# A nanobody against a ClpX-type ZB domain-containing protein

The binder covers a largely helical surface, rich in aromatic side chains and bordered by loops, on a ClpX-type ZB domain-containing protein from Bacilli. Every structure and outcome here is computed, and nothing was measured.

Target: MNNELAGLYECFNKDGIALFTDKLIEFINKYEYVFSKFVFKDTLEAIKKFDSIDFYLGTSEDNLEAMVFHYSGQMKKATEEEICYNVIHLIWDIATFMTQEVCPSCQDENLKIASSIDGTKIYKTCDNCLITILNNEFIDRPQEMISATKEQVNKIV

Starting nanobody: QVQLVETGGGLVQAGGSLRLSCATSGFPFSLNHMGWYRQAPGKERELVASISDKGRTNYADSVKGRFTISRDNAKNTISLEMNSLKPDDTAVYYCNIIPKGFGFKINWGQGTQVTVSS

In silico complex, binder last:
Amino acid sequence: MNNELAGLYECFNKDGIALFTDKLIEFINKYEYVFSKFVFKDTLEAIKKFDSIDFYLGTSEDNLEAMVFHYSGQMKKATEEEICYNVIHLIWDIATFMTQEVCPSCQDENLKIASSIDGTKIYKTCDNCLITILNNEFIDRPQEMISATKEQVNKIV
Amino acid sequence: QVQLVETGGGLVQAGGSLRLSCATSGFPFSLNHMGWYRQAPGKERELVASISDKGRTNYADSVKGRFTISRDNAKNTISLEMNSLKPDDTAVYYCNIIPKGFGFKINWGQGTQVTVSS
């Protein structure tokens, strides 16, 4: 598990973001029994079905290559929980579209577009402040949300 | 196993100061946004201060200028320095991760009681 993930991270530059993302999804499917210990069931089932072609990738990270390379060394000795956390957050960072709209709360981070698990609600959210906006109103942050697809993003932007 | 242990609470007079500490273990602390939350009796738990994995801080309006969050990645701890305390700051204070979007299962700690007398 550890060396396999570190190997995937080390290949980021050769693979490119789309293939890398799809390989992370395959890794999650292969080790589902580990991820299910730490990721909510509906969230995990949704992420397992991600296909990189359905998402705008890499819109939020200027230094993604350097970040992934840094994580590769850490994953060689990481616990199962640390692995699951890193993989899930890396997918969020890669696949979640960052808008040009500045967060109204902190004013230093741009809002991201997220979806409810069932796809019926499209949120704007800030990774720093955790504010969540639905239909132009602030709401309590849902316990579960996923990256919005290209189709969902295009309906709002 | 993930653990979150809050300390440093107590009874203090209005205008006084306290410093809370949160010891963490069992998760990749340096990769996480971290926050201090509080819950007063009969109220919802609320986020009062946050610190990103890169050290960027944010505060609820009710505590801006009075509270300072900090982190020590070498010790896997976060702290909350609370100054100019008011009776309305009376609550149980908790630390936790702040997930970026995908839900991750971390249970709350016991918290630490802060009581501010008038």

Numbering runs sequentially along each chain, without an antibody scheme. Each candidate carries substitutions in the binder and is compared with the parent, the best design so far.

## CDR2 and CDR3

Binder N58 packs on target C129, while G101 grazes target W92, R141 and M145. What do N58->M and G101->M do?

Prediction: The calculation has no preference. M58 adds target C106, and M101 packs on target I88, H89 and W92. However, binder K100 loses its salt bridge to target D93 and binder F102 trades contacts, so gains and losses may cancel.

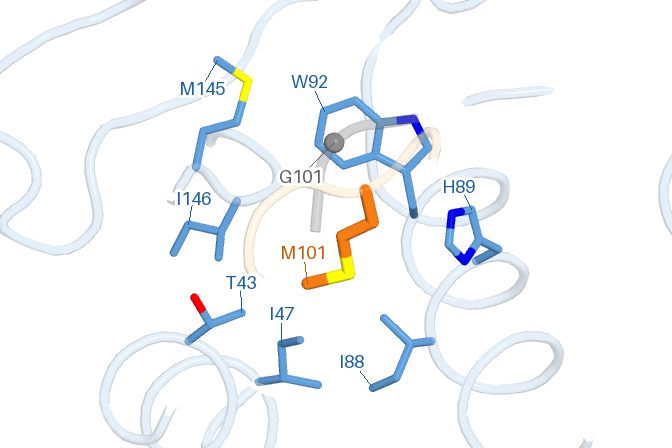
G101->M near target I88, H89 and W92, with the old side chain gray, the new one orange and target residues blue. In every panel, a dashed line is a polar contact in that particular model; the description keeps to bonds found in a majority of the models.

Binder S50 brushes target N128, and G103 lies loosely by target F40 and Q143. How do S50->D and G103->S fare?

Prediction: They draw level with the parent. D50 finds no lasting contact. S103 packs on target F40 and E144 and hydrogen-bonds to the Q143 backbone, perhaps offsetting another loss of the salt bridge to target D93.

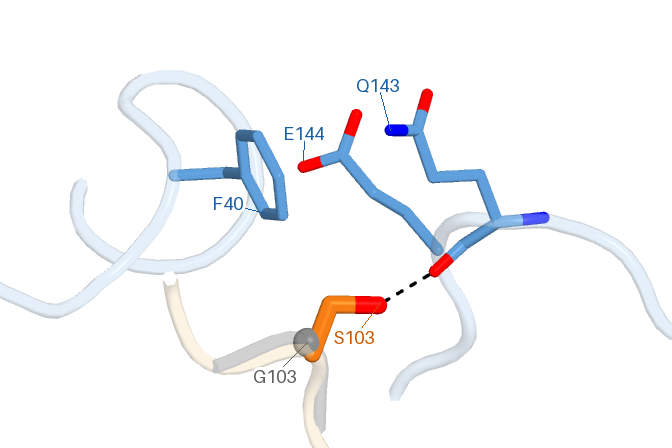
G103->S with target F40, Q143 and E144.

Binder P28 rests on target E82 and Y85, and R56 forms a salt bridge with target D108. What follows from P28->E and R56->D?

Prediction: Little changes. E28 loses contact and D56 sits near the like charge of target D108. New contacts from binder H33 and S52 to target N128 may compensate.

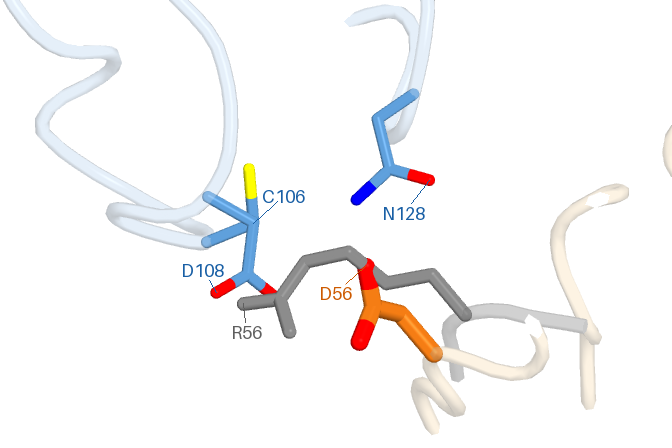
R56->D with target C106, D108 and N128.

Binder I98 packs on target L130, and G101 hardly meets the target. Is there room for I98->F and G101->R?

Prediction: The calculation disfavors the pair, and no reliable pose emerges. Both add bulk, so crowding is plausible, but neither can be blamed individually.

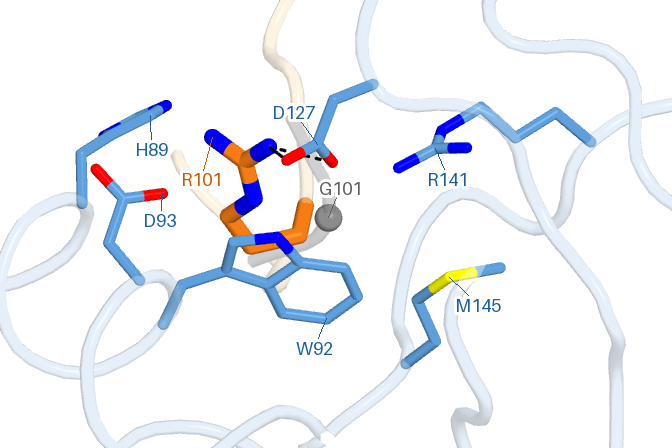
G101->R with target H89, W92, D93 and R141.

Binder G103 only skims target F40 and Q143. What about G103->N alone?

Prediction: It is neither favored nor disfavored. N103 packs on both and, like serine, bonds to the target Q143 backbone, which apparently brings little net benefit.

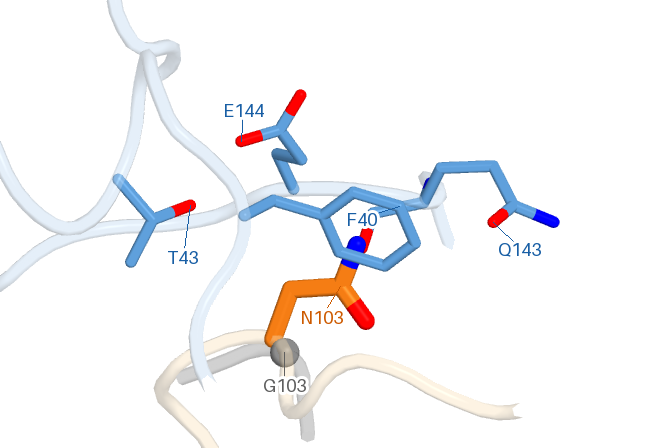
G103->N with target F40 and Q143.

## CDR3 beside target H89 and W92

Binder K100 lies against target H89, W92 and D127 and pairs with D93. Binder K105 bonds to the backbone of target S36 and F38 and packs on F38, V39 and F40. What happens with K100->Y and K105->V?

Prediction: The candidate ties with the parent. Y100 keeps the packing and gains a backbone hydrogen bond to target H89, but the salt bridge goes. V105 holds target F38 and F40 while releasing S36 and V39.

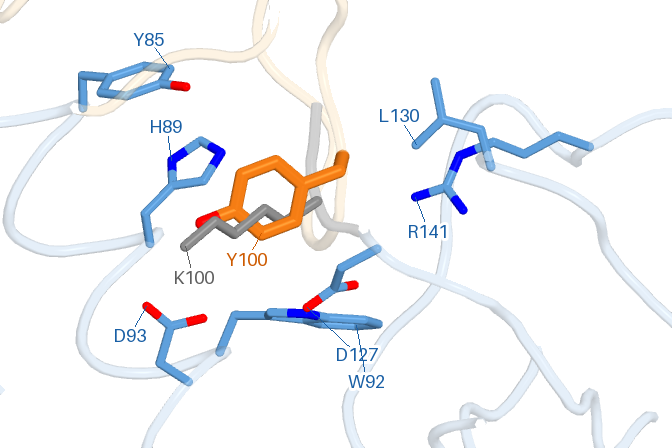
K100->Y with target H89, W92, D93 and D127.

What if K100->Y, at that same site by target D93, comes alone?

Prediction: The calculation favors it, and it becomes the parent. Y100 again contacts target H89, W92 and D127, and now hydrogen-bonds to D93. Binder G101 gains a backbone bond to target R141, and binder R56 a salt bridge to target E109. Tyrosine probably suits this site by offering a ring to aromatic neighbors and a hydroxyl to the acid. The comparison suggests that K105->V cancelled this benefit.

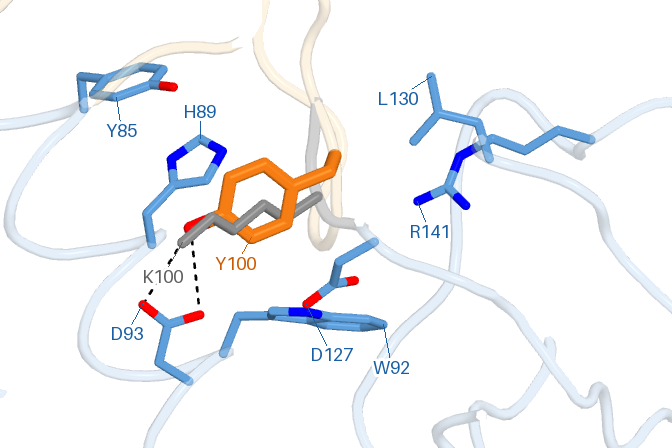
K100->Y alone, with target H89, W92, D93 and R141.

With binder R56 paired to target E109 and the G101 backbone bonded to target R141, how do R56->I and G101->P fare?

Prediction: They are disfavored, and the complex cannot be placed with confidence. Isoleucine cannot form a salt bridge, and proline restricts the backbone and lacks an amide hydrogen. Either could contribute.

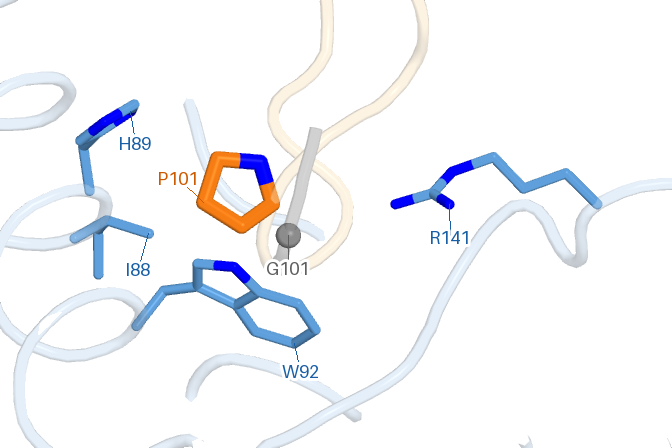
G101->P with target H89, W92 and R141.

## CDR1 and CDR3 around target Y85

Binder N32 packs on and hydrogen-bonds to target Y85, while I98 packs on target L130. What comes of N32->L and I98->V?

Prediction: This pair is favored and carried forward. L32 packs on target Y85 without the hydrogen bond, and V98 only grazes Y85 and L130. A nonpolar neighbor may suit the tyrosine ring, but the contacts do not explain the gain or show which substitution supplies it.

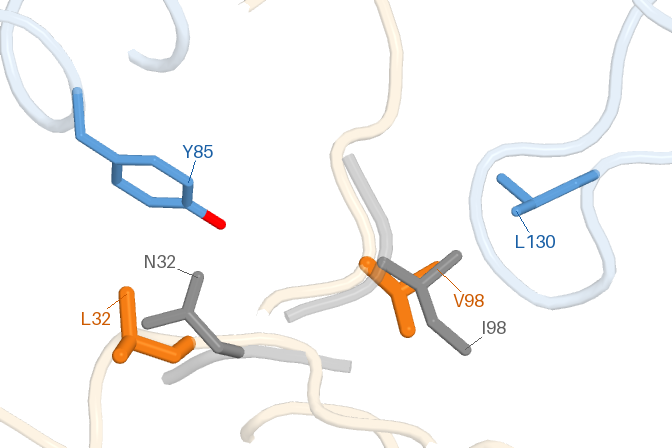
N32->L and I98->V with target Y85 and L130.

Binder L31 packs on target Y71 and Q74, and G101 bonds to target R141. What is the effect of L31->S and G101->L?

Prediction: The calculation disfavors them. S31 loses contact, and L101 packs on target Y85 and H89 without the R141 bond. Binder Y100 loses its backbone bond to target H89, and binder F102 leaves target F50, suggesting a displaced loop.

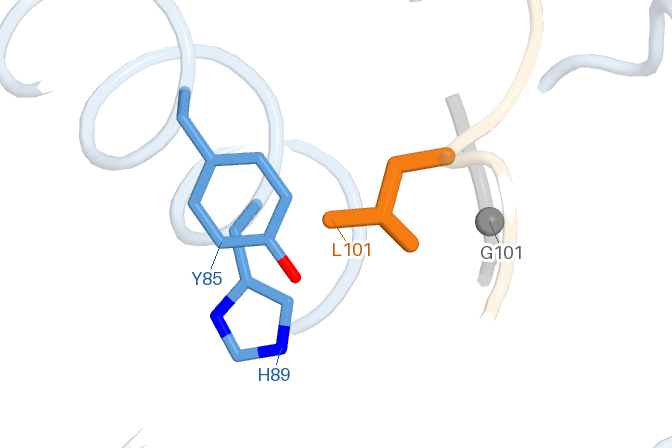
G101->L with target Y85 and H89, the old binder laid onto the new pose.

Binder G101 holds target R141, and K105 runs along target S36 and F38 to F40. What do G101->R and K105->I bring?

Prediction: The candidate is strongly disfavored. R101 keeps the bond to target R141 and gains a salt bridge to D93, while I105 loses only target S36. Packing on target E81, D108 and Y85 is lost elsewhere, hinting at a wider shift.

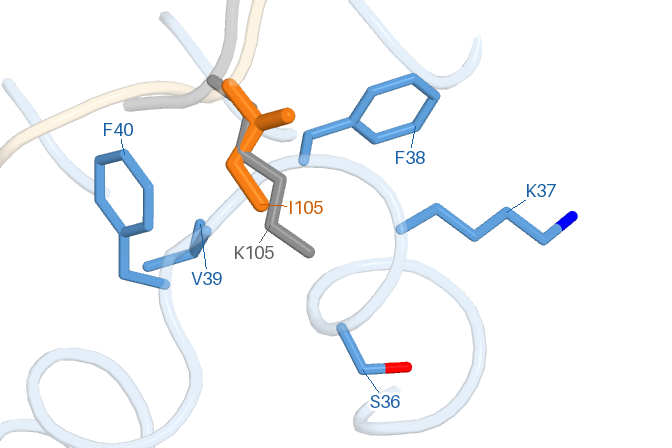
K105->I with target S36, F38, V39 and F40.

And G101->R alone, replacing the glycine bonded to target R141?

Prediction: It is disfavored, though less severely. R101 forms a salt bridge to target D127 and bonds to T125 and the C126 backbone, but sits near the positive R141. Repulsion or loop strain may outweigh the new bonds. The milder outcome suggests that K105->I adds a cost of its own.

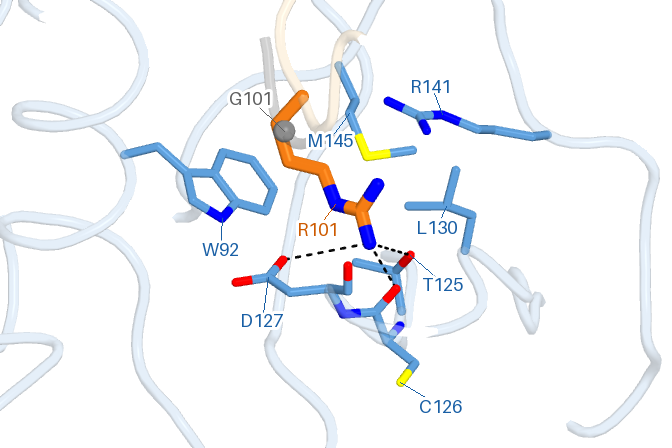
G101->R with target T125, C126, D127 and R141.

## The start of CDR1 and the tip of CDR3

Binder F27 packs on target E82 and Y85, and P28 on E82. How do F27->D and P28->L compare?

Prediction: The calculation is indifferent. D27 keeps only a backbone bond to target E82. L28 packs on target Q74, A78 and E82, possibly replacing what the ring provided.

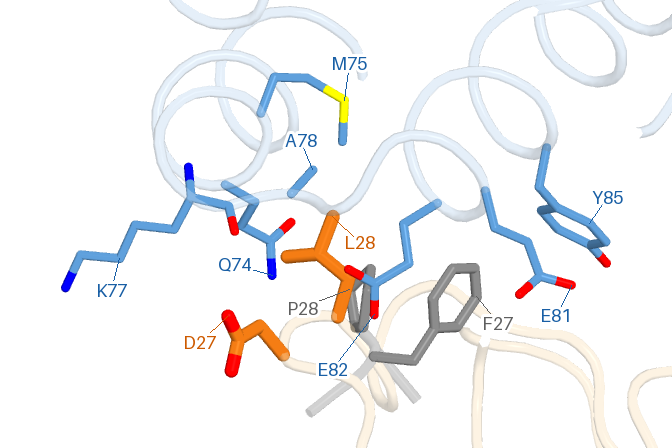
F27->D and P28->L with target Q74, A78, E82 and Y85.

Binder Y100 contacts target H89, W92, D93 and D127, while F102 sits among target T43, I47, F50, I88, I91, W92 and I146. What about Y100->G and F102->D?

Prediction: The calculation strongly disfavors this candidate and finds no dependable pose. Removing both rings and putting a charge at a hydrophobic pocket probably undoes the main anchor, though their shares are unknown.

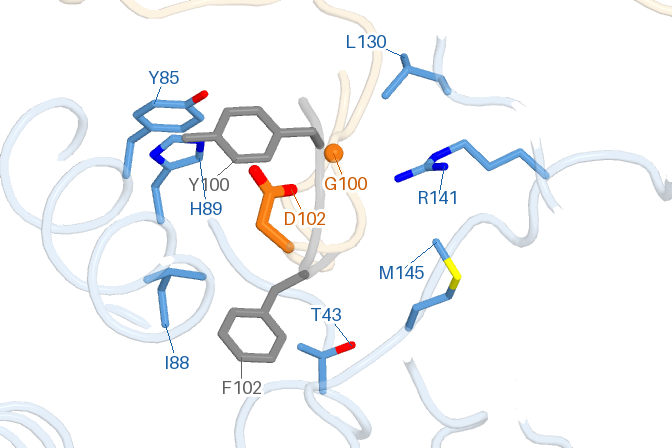
Y100->G and F102->D with target T43, I88, H89 and M145.

Binder M34 has no stable target contact, and G103 lightly touches several target residues, including F40 and Q143. What do M34->A and G103->P do?

Prediction: They are favored and become the parent. A34 makes no contact either, while P103 packs on target F40 and Q143. Binder F27 gains target Q74, and binder K105 loses target V39. Proline may stiffen the loop in a way serine and asparagine cannot, but an indirect effect of A34 is also possible.

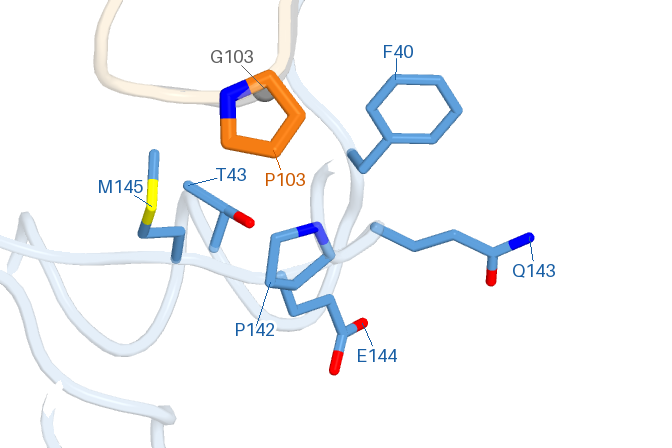
G103->P with target F40 and Q143.

## The whole interface

The best design carries N32->L, M34->A, I98->V, K100->Y and G103->P. The calculation strongly favors it over the start, with moderate confidence in its interface.

Final nanobody: QVQLVETGGGLVQAGGSLRLSCATSGFPFSLLHAGWYRQAPGKERELVASISDKGRTNYADSVKGRFTISRDNAKNTISLEMNSLKPDDTAVYYCNIVPYGFPFKINWGQGTQVTVSS

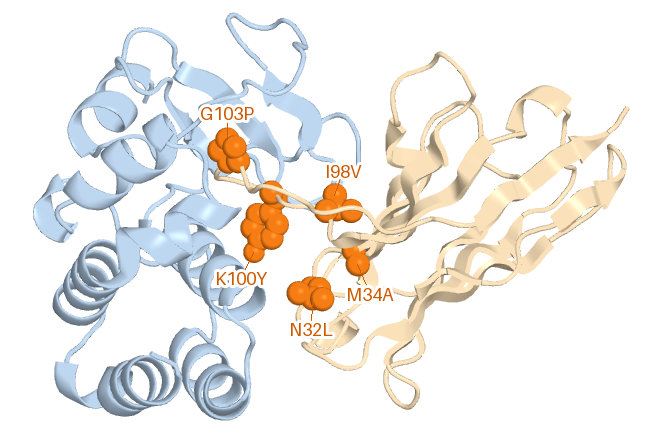
The final complex, with the target pale blue, the binder pale orange and side chains that differ from the start as orange spheres.

The predictions favor an aromatic CDR3. Binder F102 fills the hydrophobic pocket, and F104, never varied, lies on target F38, V39 and Y85. Tyrosine at binder position 100, beside target H89, W92 and D93, is the only gain traced to a single substitution.

Around this core, they favor keeping binder G101 and K105, with leucines at 31 and 32 against target Y71 and Y85. V98, A34 and P103 have support only in pairs, and changes at binder 27, 28, 50 and 58 make little net difference in the combinations tried. The predictions argue against stripping the rings from 100 and 102, against nonpolar replacements for K105, and against arginine at 101, even when it forms a salt bridge. No larger residue tried at 101 appears in a favored candidate.